Biochemist: What does the starting design look like, and how does it sit? The target is a myosin tail domain-containing protein from Bilateria, and the binder is a 65-residue minibinder.

Target: MDPTLRIIVLLKDFEVSQLNNRIEDEQAVTIQLQKKLKELQARIEELEEELEAERAARAKVEKQRADLARELEEISERLEEAGGATSAQIEMNKKREAEFLKLRRDLEEATLQHEATAATLRKKQADSVADLGEQIDNLQRVKQKLEKEKSELRLELDDVVSNMEHIVKTKVG

Starting binder: SDDDEKAANQREAQRLSAEGKEVLKQMFRVLMNNPPDDPAADRRYDRLLRRGRRIVDRIVEIRAQ

Here is the predicted structure of the unmutated complex.
């Protein structure tokens, strides 16, 4: 075998090895990015489920609050119609009404304070979903770039291999 | 995590708020459907009042966490 041809073949073999190593490196990065994308997508699904459950629970509470407000108006109308009670009965009715109204106020206050906290939590969760979506978009861009670079390296490798095979065939033959 | 625990506490407080409103409805029915000197109605009203108070205290406790 011609010494000059041997050197050319060895140089091409080295180029092939280097291109294969680069392709393997980019494949490993792509696989890691795919794994991260799956993890982020699963986390987004969890956060979206939590947000929907919170919205459904809030809607139910609002409906119950509206129903209670309607019933309390009915109480006021009936209590105004009540009459003919002794002095002791009047004082007991006032005590019971005061206890009922205080419990109602305390529940409304506690509920309103909780709803303010829930609104803050909902916003924090929505911001987290938006941030993760941006991360997914960015990772998808990087993945697409690496896939393009991998395809370009494959074409370059095929070209080198073809040149080496052509050189060997025409010089040996 | 702290965010997951806070979300669970918020859902529990919403459930308790709904339960408290149901207790108020039942207290109203006792007041409207029973005479003032009915001892059974008085006992039922007092039980509902205590339950309602515990519910409100629990909601406040969850918020303070």
């Amino acid at each position: 075998m011609d010494p000059t041809l041997r050197i050319i073949v060895l140089l091409k073999d080295f180029e092939v090895s280097q291109l294969n190593n680069r392709i393997e490196d980019e494949q490993a990065v792509t696989i890691q990015l795919q794994k991260k994308l799956k993890e982020l997508q699963a986390r987004i699904e969890e956060l979206e489920e939590e947000l929907e459950a919170e919205r459904a629970a809030r809607a139910k509470v609002e409906k119950q609050r509206a129903d209670l407000a309607r019933e309390l108006e009915e109480i006021s109308e009936r209590l105004e119609e009540a009459g003919g009670a002794t002095s002791a009965q009047i004082e007991m009715n006032k005590k019971r009404e005061a206890e009922f109204l205080k419990l109602r106020r305390d529940l409304e206050e506690a509920t309103l304070q909780h709803e303010a906290t829930a609104a803050t939590l909902r916003k924090k969760q929505a911001d987290s979903v938006a941030d993760l979506g941006e991360q997914i978009d960015n990772l998808q861009r990087v993945k697409q770039k690496l896939e393009k670079e991998k395809s370009e390296l494959r074409l370059e490798l095929d070209d080198v291999v073809s040149n080496m095979e052509h050189i060997v065939k025409t010089k040996v033959g | 995590s702290d965010d997951d625990e806070k979300a669970a506490n918020q859902r529990e407080a919403q459930r308790l708020s709904a339960e408290g409103k149901e207790v108020l409805k039942q207290m109203f029915r006792v007041l409207m459907n029973n005479p003032p000197d009915d001892p059974a109605a008085d006992r039922r009203y007092d039980r509902l009042l205590r339950r309602g108070r515990r519910i409100v205290d629990r909601i406040v406790e969850i918020r303070a966490q």

Structural biologist: It is two helices joined by a loop, lying against helical stretches of the target. The first helix runs from the target's His114 past Leu103 and Phe100 to Ile75 and Arg78. The second follows the target from Arg96 to Gln113, with salt bridges to Arg96 and Asp106. All structures and outcomes here are computed, not measured.

Biochemist: Each step mutates the best design so far and is compared with it. What happens with Y45W? Tyr45, in the binder's second helix, rests on the target's Arg96 and hydrogen-bonds to its backbone.

Structural biologist: It is superior by the score and is carried forward. Trp45 gives up the backbone bond but stays against Arg96, reaches the target's Phe100 and hydrogen-bonds to its Glu99. The indole probably helps by combining a broader face with a well-placed donor.

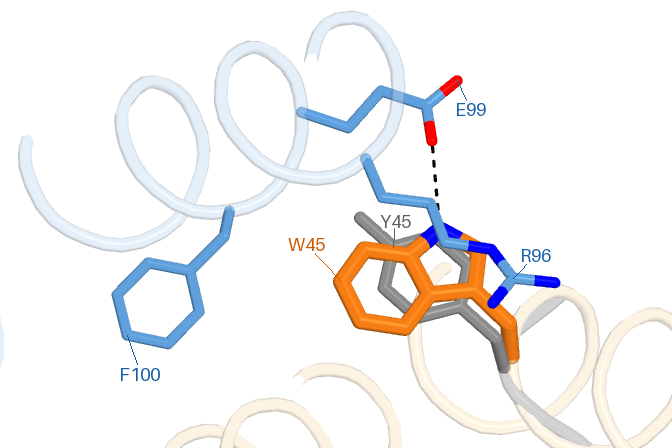
Y45W beside target Arg96, Glu99 and Phe100, with the old side chain gray, the new one orange and target residues blue. Here and below, any dashes link polar atoms that lie close in one sampled model; the text counts only contacts that most of the models share.

Biochemist: Next come Q10W and M27F together, in the first helix. Gln10 now only grazes the target's His114, while Met27 lies against its Phe100 and Leu103.

Structural biologist: The calculation strongly disfavors the pair, and the binder cannot be placed reliably. Either bulky ring might crowd the interface, but their effects cannot be separated.

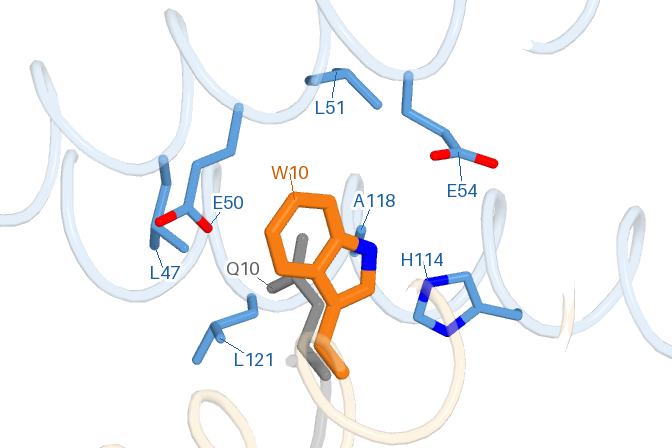
Q10W with target residues including His114, Ala118 and Leu121.

Biochemist: What about G20W? Gly20, midway along the first helix, just brushes the target's Leu107.

Structural biologist: That is far inferior by the score, with no trustworthy binding arrangement. Glycine may allow a close approach that leaves no room for an indole.

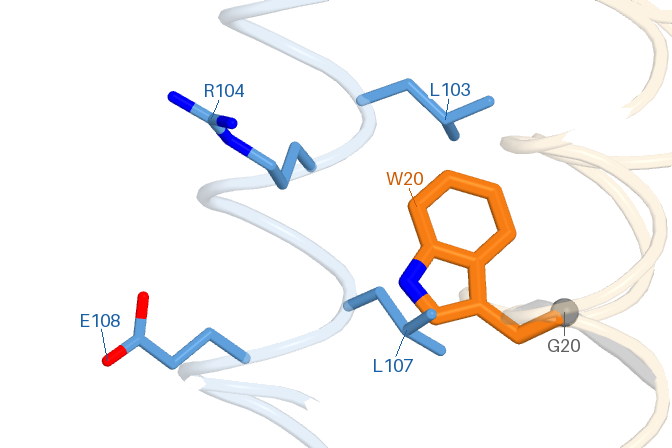
G20W overlaid on the earlier design's pose, with target Leu103, Arg104, Leu107 and Glu108.

Biochemist: A turn further along, Leu24 nestles among the target's Phe100, Leu103 and Arg104. How does L24F fare?

Structural biologist: It is heavily disfavored by the calculation, and the complex becomes uncertain. Both residues are hydrophobic, so I suspect shape: a rigid, flat ring may not fit where branched leucine does.

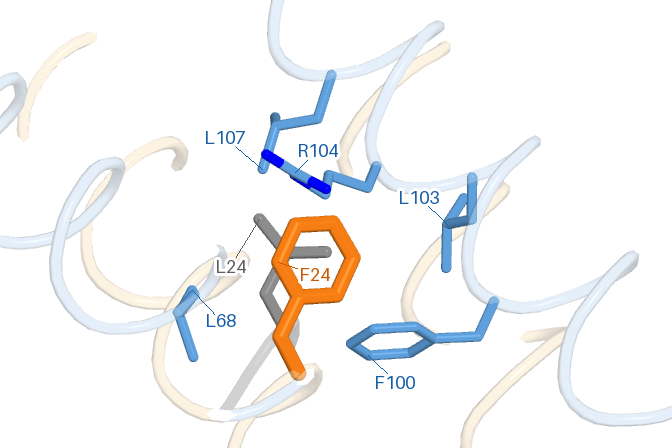
L24F amid target Phe100, Leu103, Arg104 and Leu107.

Biochemist: And P36A, in the loop? Pro36 touches the target's Gln89.

Structural biologist: The score is essentially unchanged, so proline stays. Ala36 keeps that contact and also meets the target's Met92, which suggests the proline ring is not essential.

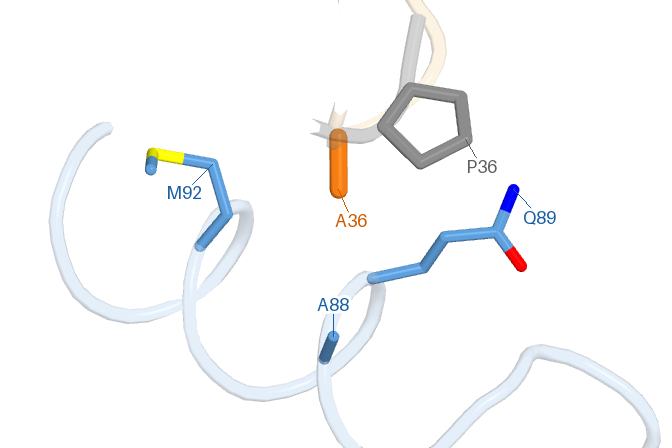
P36A near target Ala88, Gln89 and Met92.

Biochemist: L24W returns to the leucine beside the target's Phe100, Leu103 and Arg104. What is the result?

Structural biologist: By the score it is far inferior, and no dependable pose emerges. As with phenylalanine, the site seems unable to accommodate the ring.

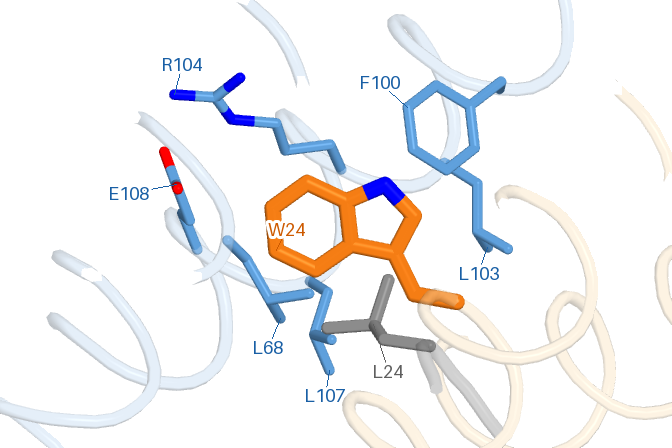
L24W among target Leu68, Phe100, Leu103, Arg104 and Leu107.

Biochemist: Now V30Q with R53H. Val30, in the first helix, skims the target's Arg96. Arg53, in the second, forms a salt bridge with the target's Asp106 but sits near its like-charged Lys102.

Structural biologist: The calculation has no real preference, and neither is kept. Gln30 still skims Arg96, His53 only lightly meets the target's Leu103, and the binder's Leu31 gains the target's Phe100. Losing an attraction and a repulsion together might roughly cancel.

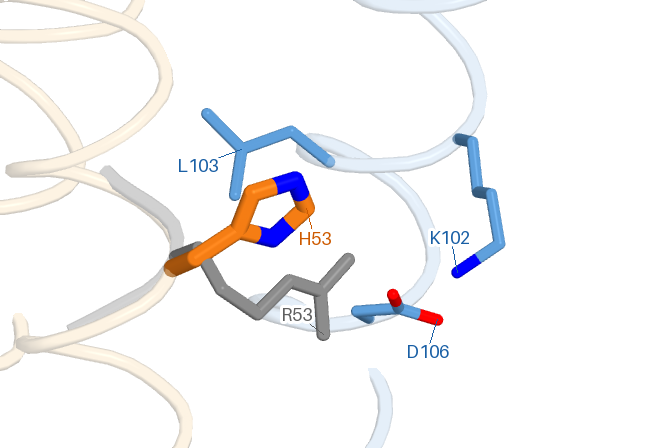
R53H beside target Lys102, Leu103 and Asp106.

Biochemist: Asp42, in the second helix, has a salt bridge to the target's Arg96. What does D42N do?

Structural biologist: It comes out level by the score and is not adopted. Asn42 hydrogen-bonds to the same arginine, so a neutral polar partner appears sufficient.

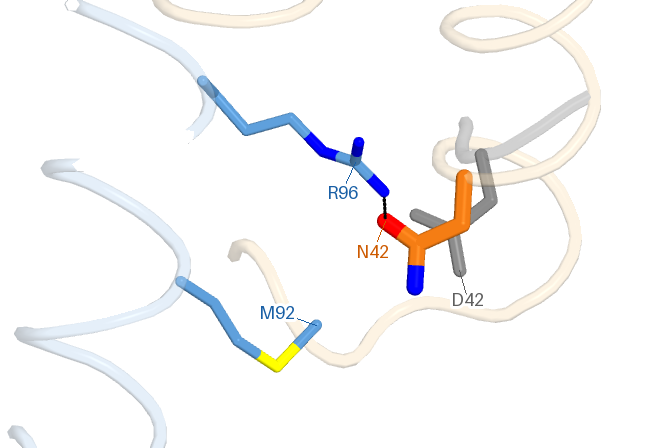
D42N with target Met92 and Arg96.

Biochemist: How about Q14R? Gln14, in the first helix, has no consistent partner in the best design so far.

Structural biologist: It is neither favored nor disfavored, so glutamine remains. Arg14 reaches the target's Glu50 and forms a salt bridge. Such a pair may add little if water competes for both charges.

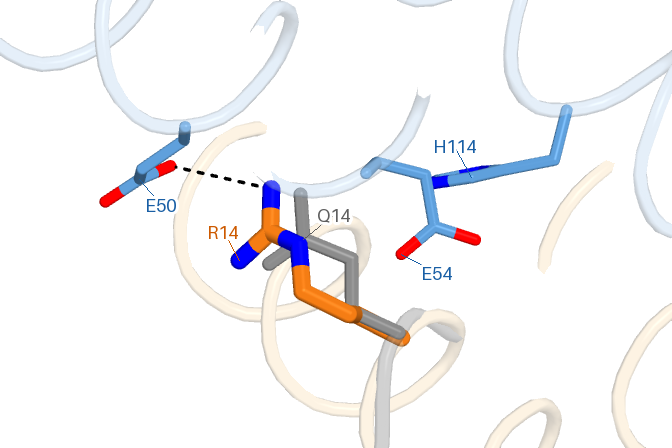
Q14R with target Glu50, Glu54 and His114.

Biochemist: And G20M, at the glycine that brushes the target's Leu107?

Structural biologist: The calculation disfavors it, though less severely than tryptophan, and the pose is again unreliable. Even a flexible side chain seems too much for this space.

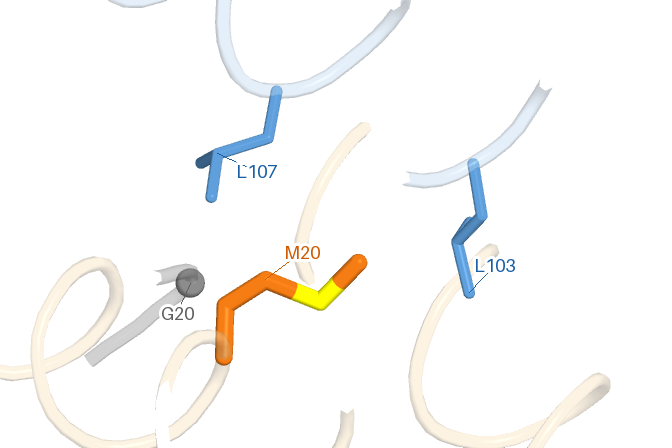
G20M next to target Leu103 and Leu107.

Biochemist: Leu31, late in the first helix, leans on the target's Leu72 and Arg96. What follows from L31E?

Structural biologist: An inferior design by the score. Glu31 stays against Arg96 and makes a salt bridge with it, but loses Leu72. The new charge pair probably cannot repay the lost hydrophobic contact and the cost of partly burying a carboxylate.

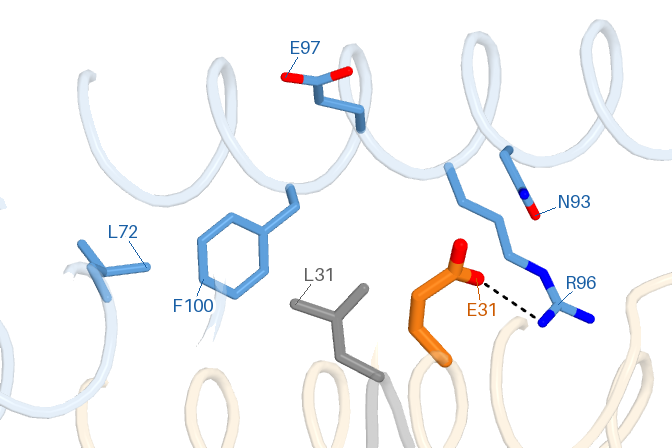
L31E with target residues including Leu72, Arg96 and Phe100.

Biochemist: Phe28, in the same helix, currently contacts the target's Leu68 and Phe100. How does F28M compare?

Structural biologist: They are about even by the score, and phenylalanine stays. Met28 retains both partners and adds the target's Leu72, while the binder's Leu31 picks up Phe100. Aromaticity is apparently unnecessary here.

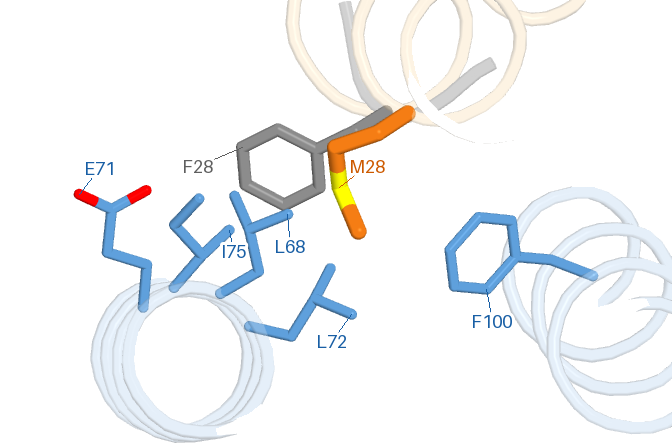
F28M among target Leu68, Leu72, Ile75 and Phe100.

Biochemist: Then K21R with F28P. Lys21, also in the first helix, has only a glancing contact with the target's Leu107, and Phe28 lies against its Leu68 and Phe100.

Structural biologist: The calculation sees little difference, and the pair is set aside. Arg21 meets the target's Val61, Pro28 keeps only Phe100, and the binder's Lys25 settles against Leu68. Proline usually disrupts a helix, and the contacts don't really explain why it is tolerated.

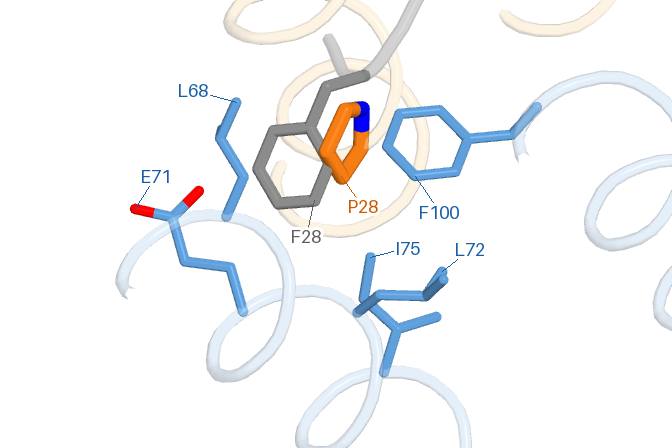
F28P with target Leu68, Leu72, Ile75 and Phe100.

Biochemist: What of V23A with W45Y? Val23, in the first helix, makes no lasting target contact. Trp45 touches the target's Arg96 and Phe100 and hydrogen-bonds to Glu99.

Structural biologist: This combination is disfavored by the calculation. Ala23 has no steady partner either, and Tyr45 resumes its old contacts with Arg96, losing Phe100 and Glu99. Gains elsewhere, including a salt bridge from the binder's Asp3 to the target's Lys124, don't compensate. The first step points to the lost tryptophan as the likely cause, though V23A may contribute.

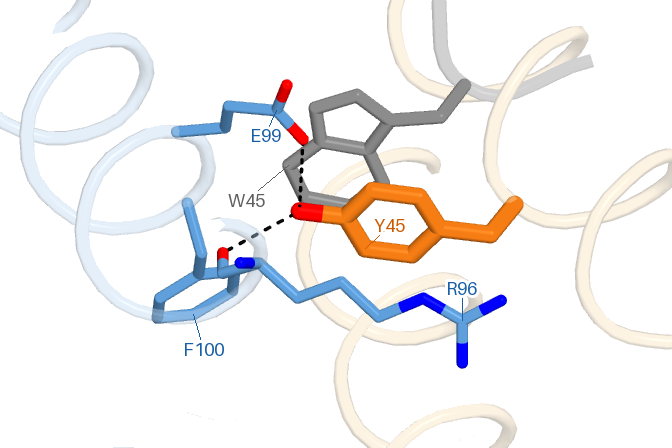
W45Y beside target Arg96, Glu99 and Phe100.

Biochemist: What does L24Y give, replacing the leucine against the target's Phe100, Leu103 and Arg104?

Structural biologist: It is inferior by the score, with no convincing placement of the binder. The drop is milder than with phenylalanine or tryptophan, but all three suggest that rings suit this site poorly.

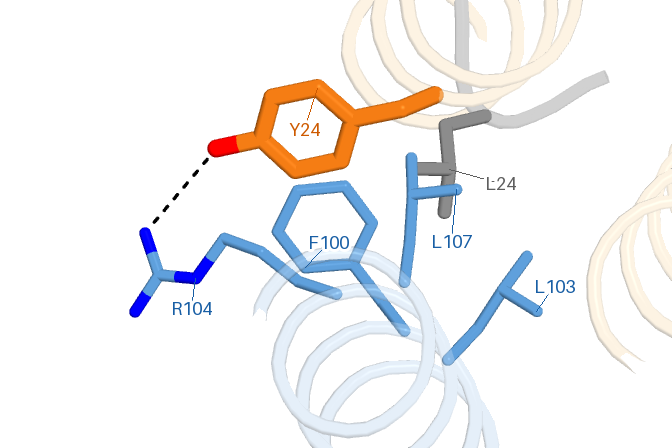
L24Y amid target Phe100, Leu103, Arg104 and Leu107.

Biochemist: Ala7, early in the first helix, has no regular contact with the target. Does A7L change things?

Structural biologist: Not appreciably by the score, so alanine stays. Leu7 only grazes the target's Leu121 and Gln125, and the bridge from binder Asp3 to target Lys124 appears. The leucine is probably too peripheral to bury much surface.

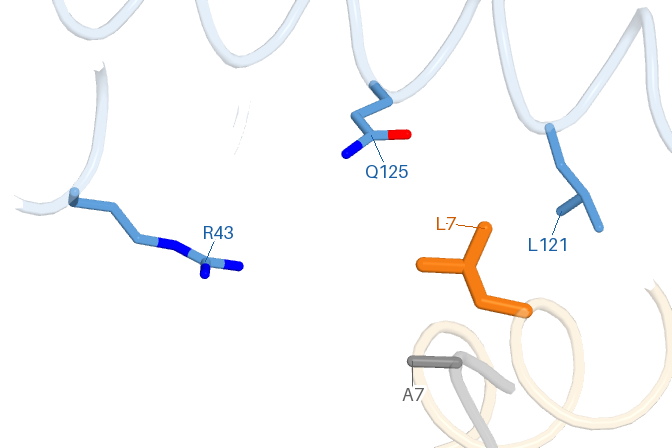
A7L near target Arg43, Leu121 and Gln125.

Biochemist: And K21I, at the lysine that just reaches the target's Leu107?

Structural biologist: The calculation favors it, and it joins Trp45 in the best design so far. Ile21 rests against the target's Gln64 and Arg65. The binder's Leu24 gains the target's Leu68, its Gln10 gains Leu121, and its Asp3 pairs with Lys124. A compact nonpolar side chain may seat the helix better than a long, positive one near Arg65.

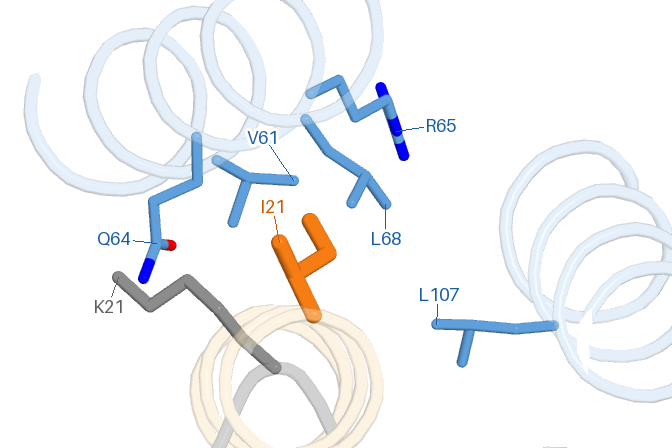
K21I with target Val61, Gln64, Arg65, Leu68 and Leu107.

Biochemist: Next are A18S and N33Y. Ala18, in the first helix, lightly touches the target's Val61 and Gln64. Asn33, in the loop, has no stable partner.

Structural biologist: Together they are superior by the score, and both are carried forward. Ser18 hydrogen-bonds to Gln64, Tyr33 brushes the target's Arg78, and the binder's Pro36 gains the target's Asn93. The hydrogen bond is a plausible contributor, but neither mutation appears alone, so the credit stays with the pair.

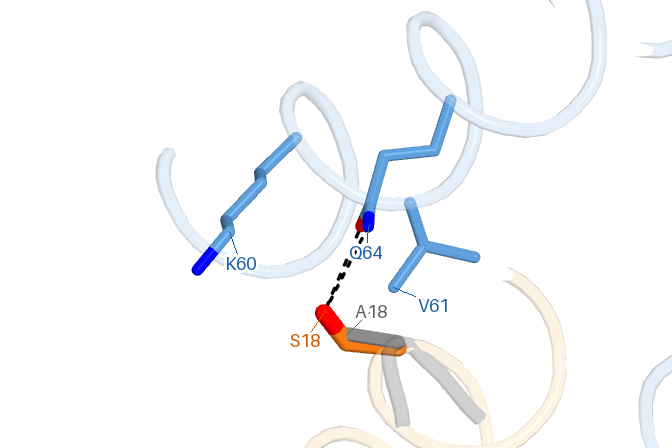
A18S beside target Lys60, Val61 and Gln64.

Biochemist: How does F28L turn out? In this design, Phe28 contacts the target's Glu71, Ile75 and Phe100.

Structural biologist: It is favored by the calculation and kept. Leu28 holds those partners and adds the target's Leu68 and Leu72. The binder's Lys25 gains a salt bridge to the target's Asp67 and its Gln10 reaches Thr117, while its Ser17 loses Val61 and its Pro36 loses Asn93. Leucine's branched shape may fit this hydrophobic patch more snugly. Methionine also reached Leu72 without benefit, but in an earlier background, so the comparison is imperfect.

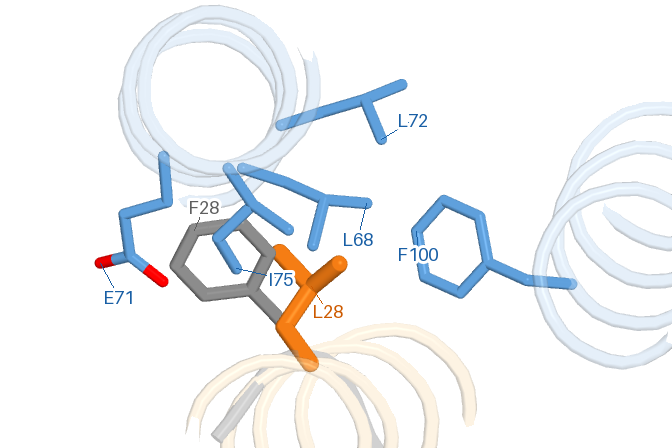
F28L among target Leu68, Glu71, Leu72, Ile75 and Phe100.

Biochemist: Which design is best overall?

Structural biologist: That one, carrying A18S, K21I, F28L, N33Y and Y45W. It is far superior to the start by the score, and its interface is predicted with confidence, although real binding remains unknown.

Final binder: SDDDEKAANQREAQRLSSEGIEVLKQMLRVLMYNPPDDPAADRRWDRLLRRGRRIVDRIVEIRAQ

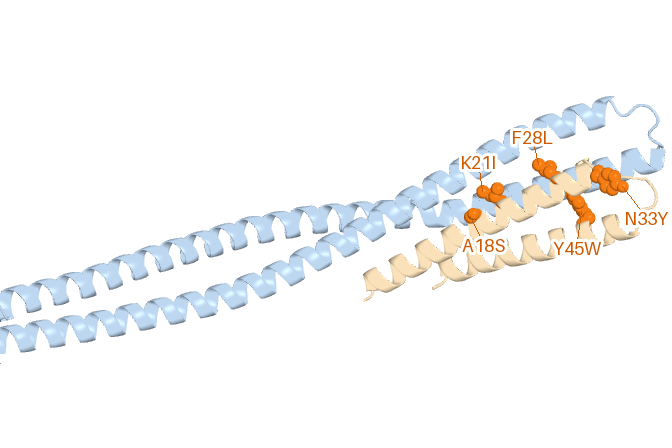
The whole final complex, with the target pale blue, the binder pale orange and side chains that differ from the start as orange spheres.

Biochemist: So what does this target want from a binder?

Structural biologist: The predictions favor an aliphatic stripe along the first helix. The binder's Ile21, Leu24, Met27, Leu28, Leu31 and Met32 cover a largely hydrophobic surface built around the target's Leu68, Leu72, Ile75, Phe100 and Leu103. Isoleucine is preferred at binder position 21 and leucine at 24 and 28, with glycine left at 20. A large ring is favored at 45, where tryptophan lies against the target's Arg96 and hydrogen-bonds to Glu99.

Polar contacts surround that core: binder Ser17 with target Thr111, Ser18 with Gln64, Lys25 with Asp67, Asp42 with Arg96 and Arg53 with Asp106. Some look replaceable, since asparagine serves at 42, and an extra salt bridge from 14 brings no predicted gain. The predictions argue against bulk at binder position 20, aromatic rings at 24, glutamate at 31, and the combination of tryptophan at 10 with phenylalanine at 27.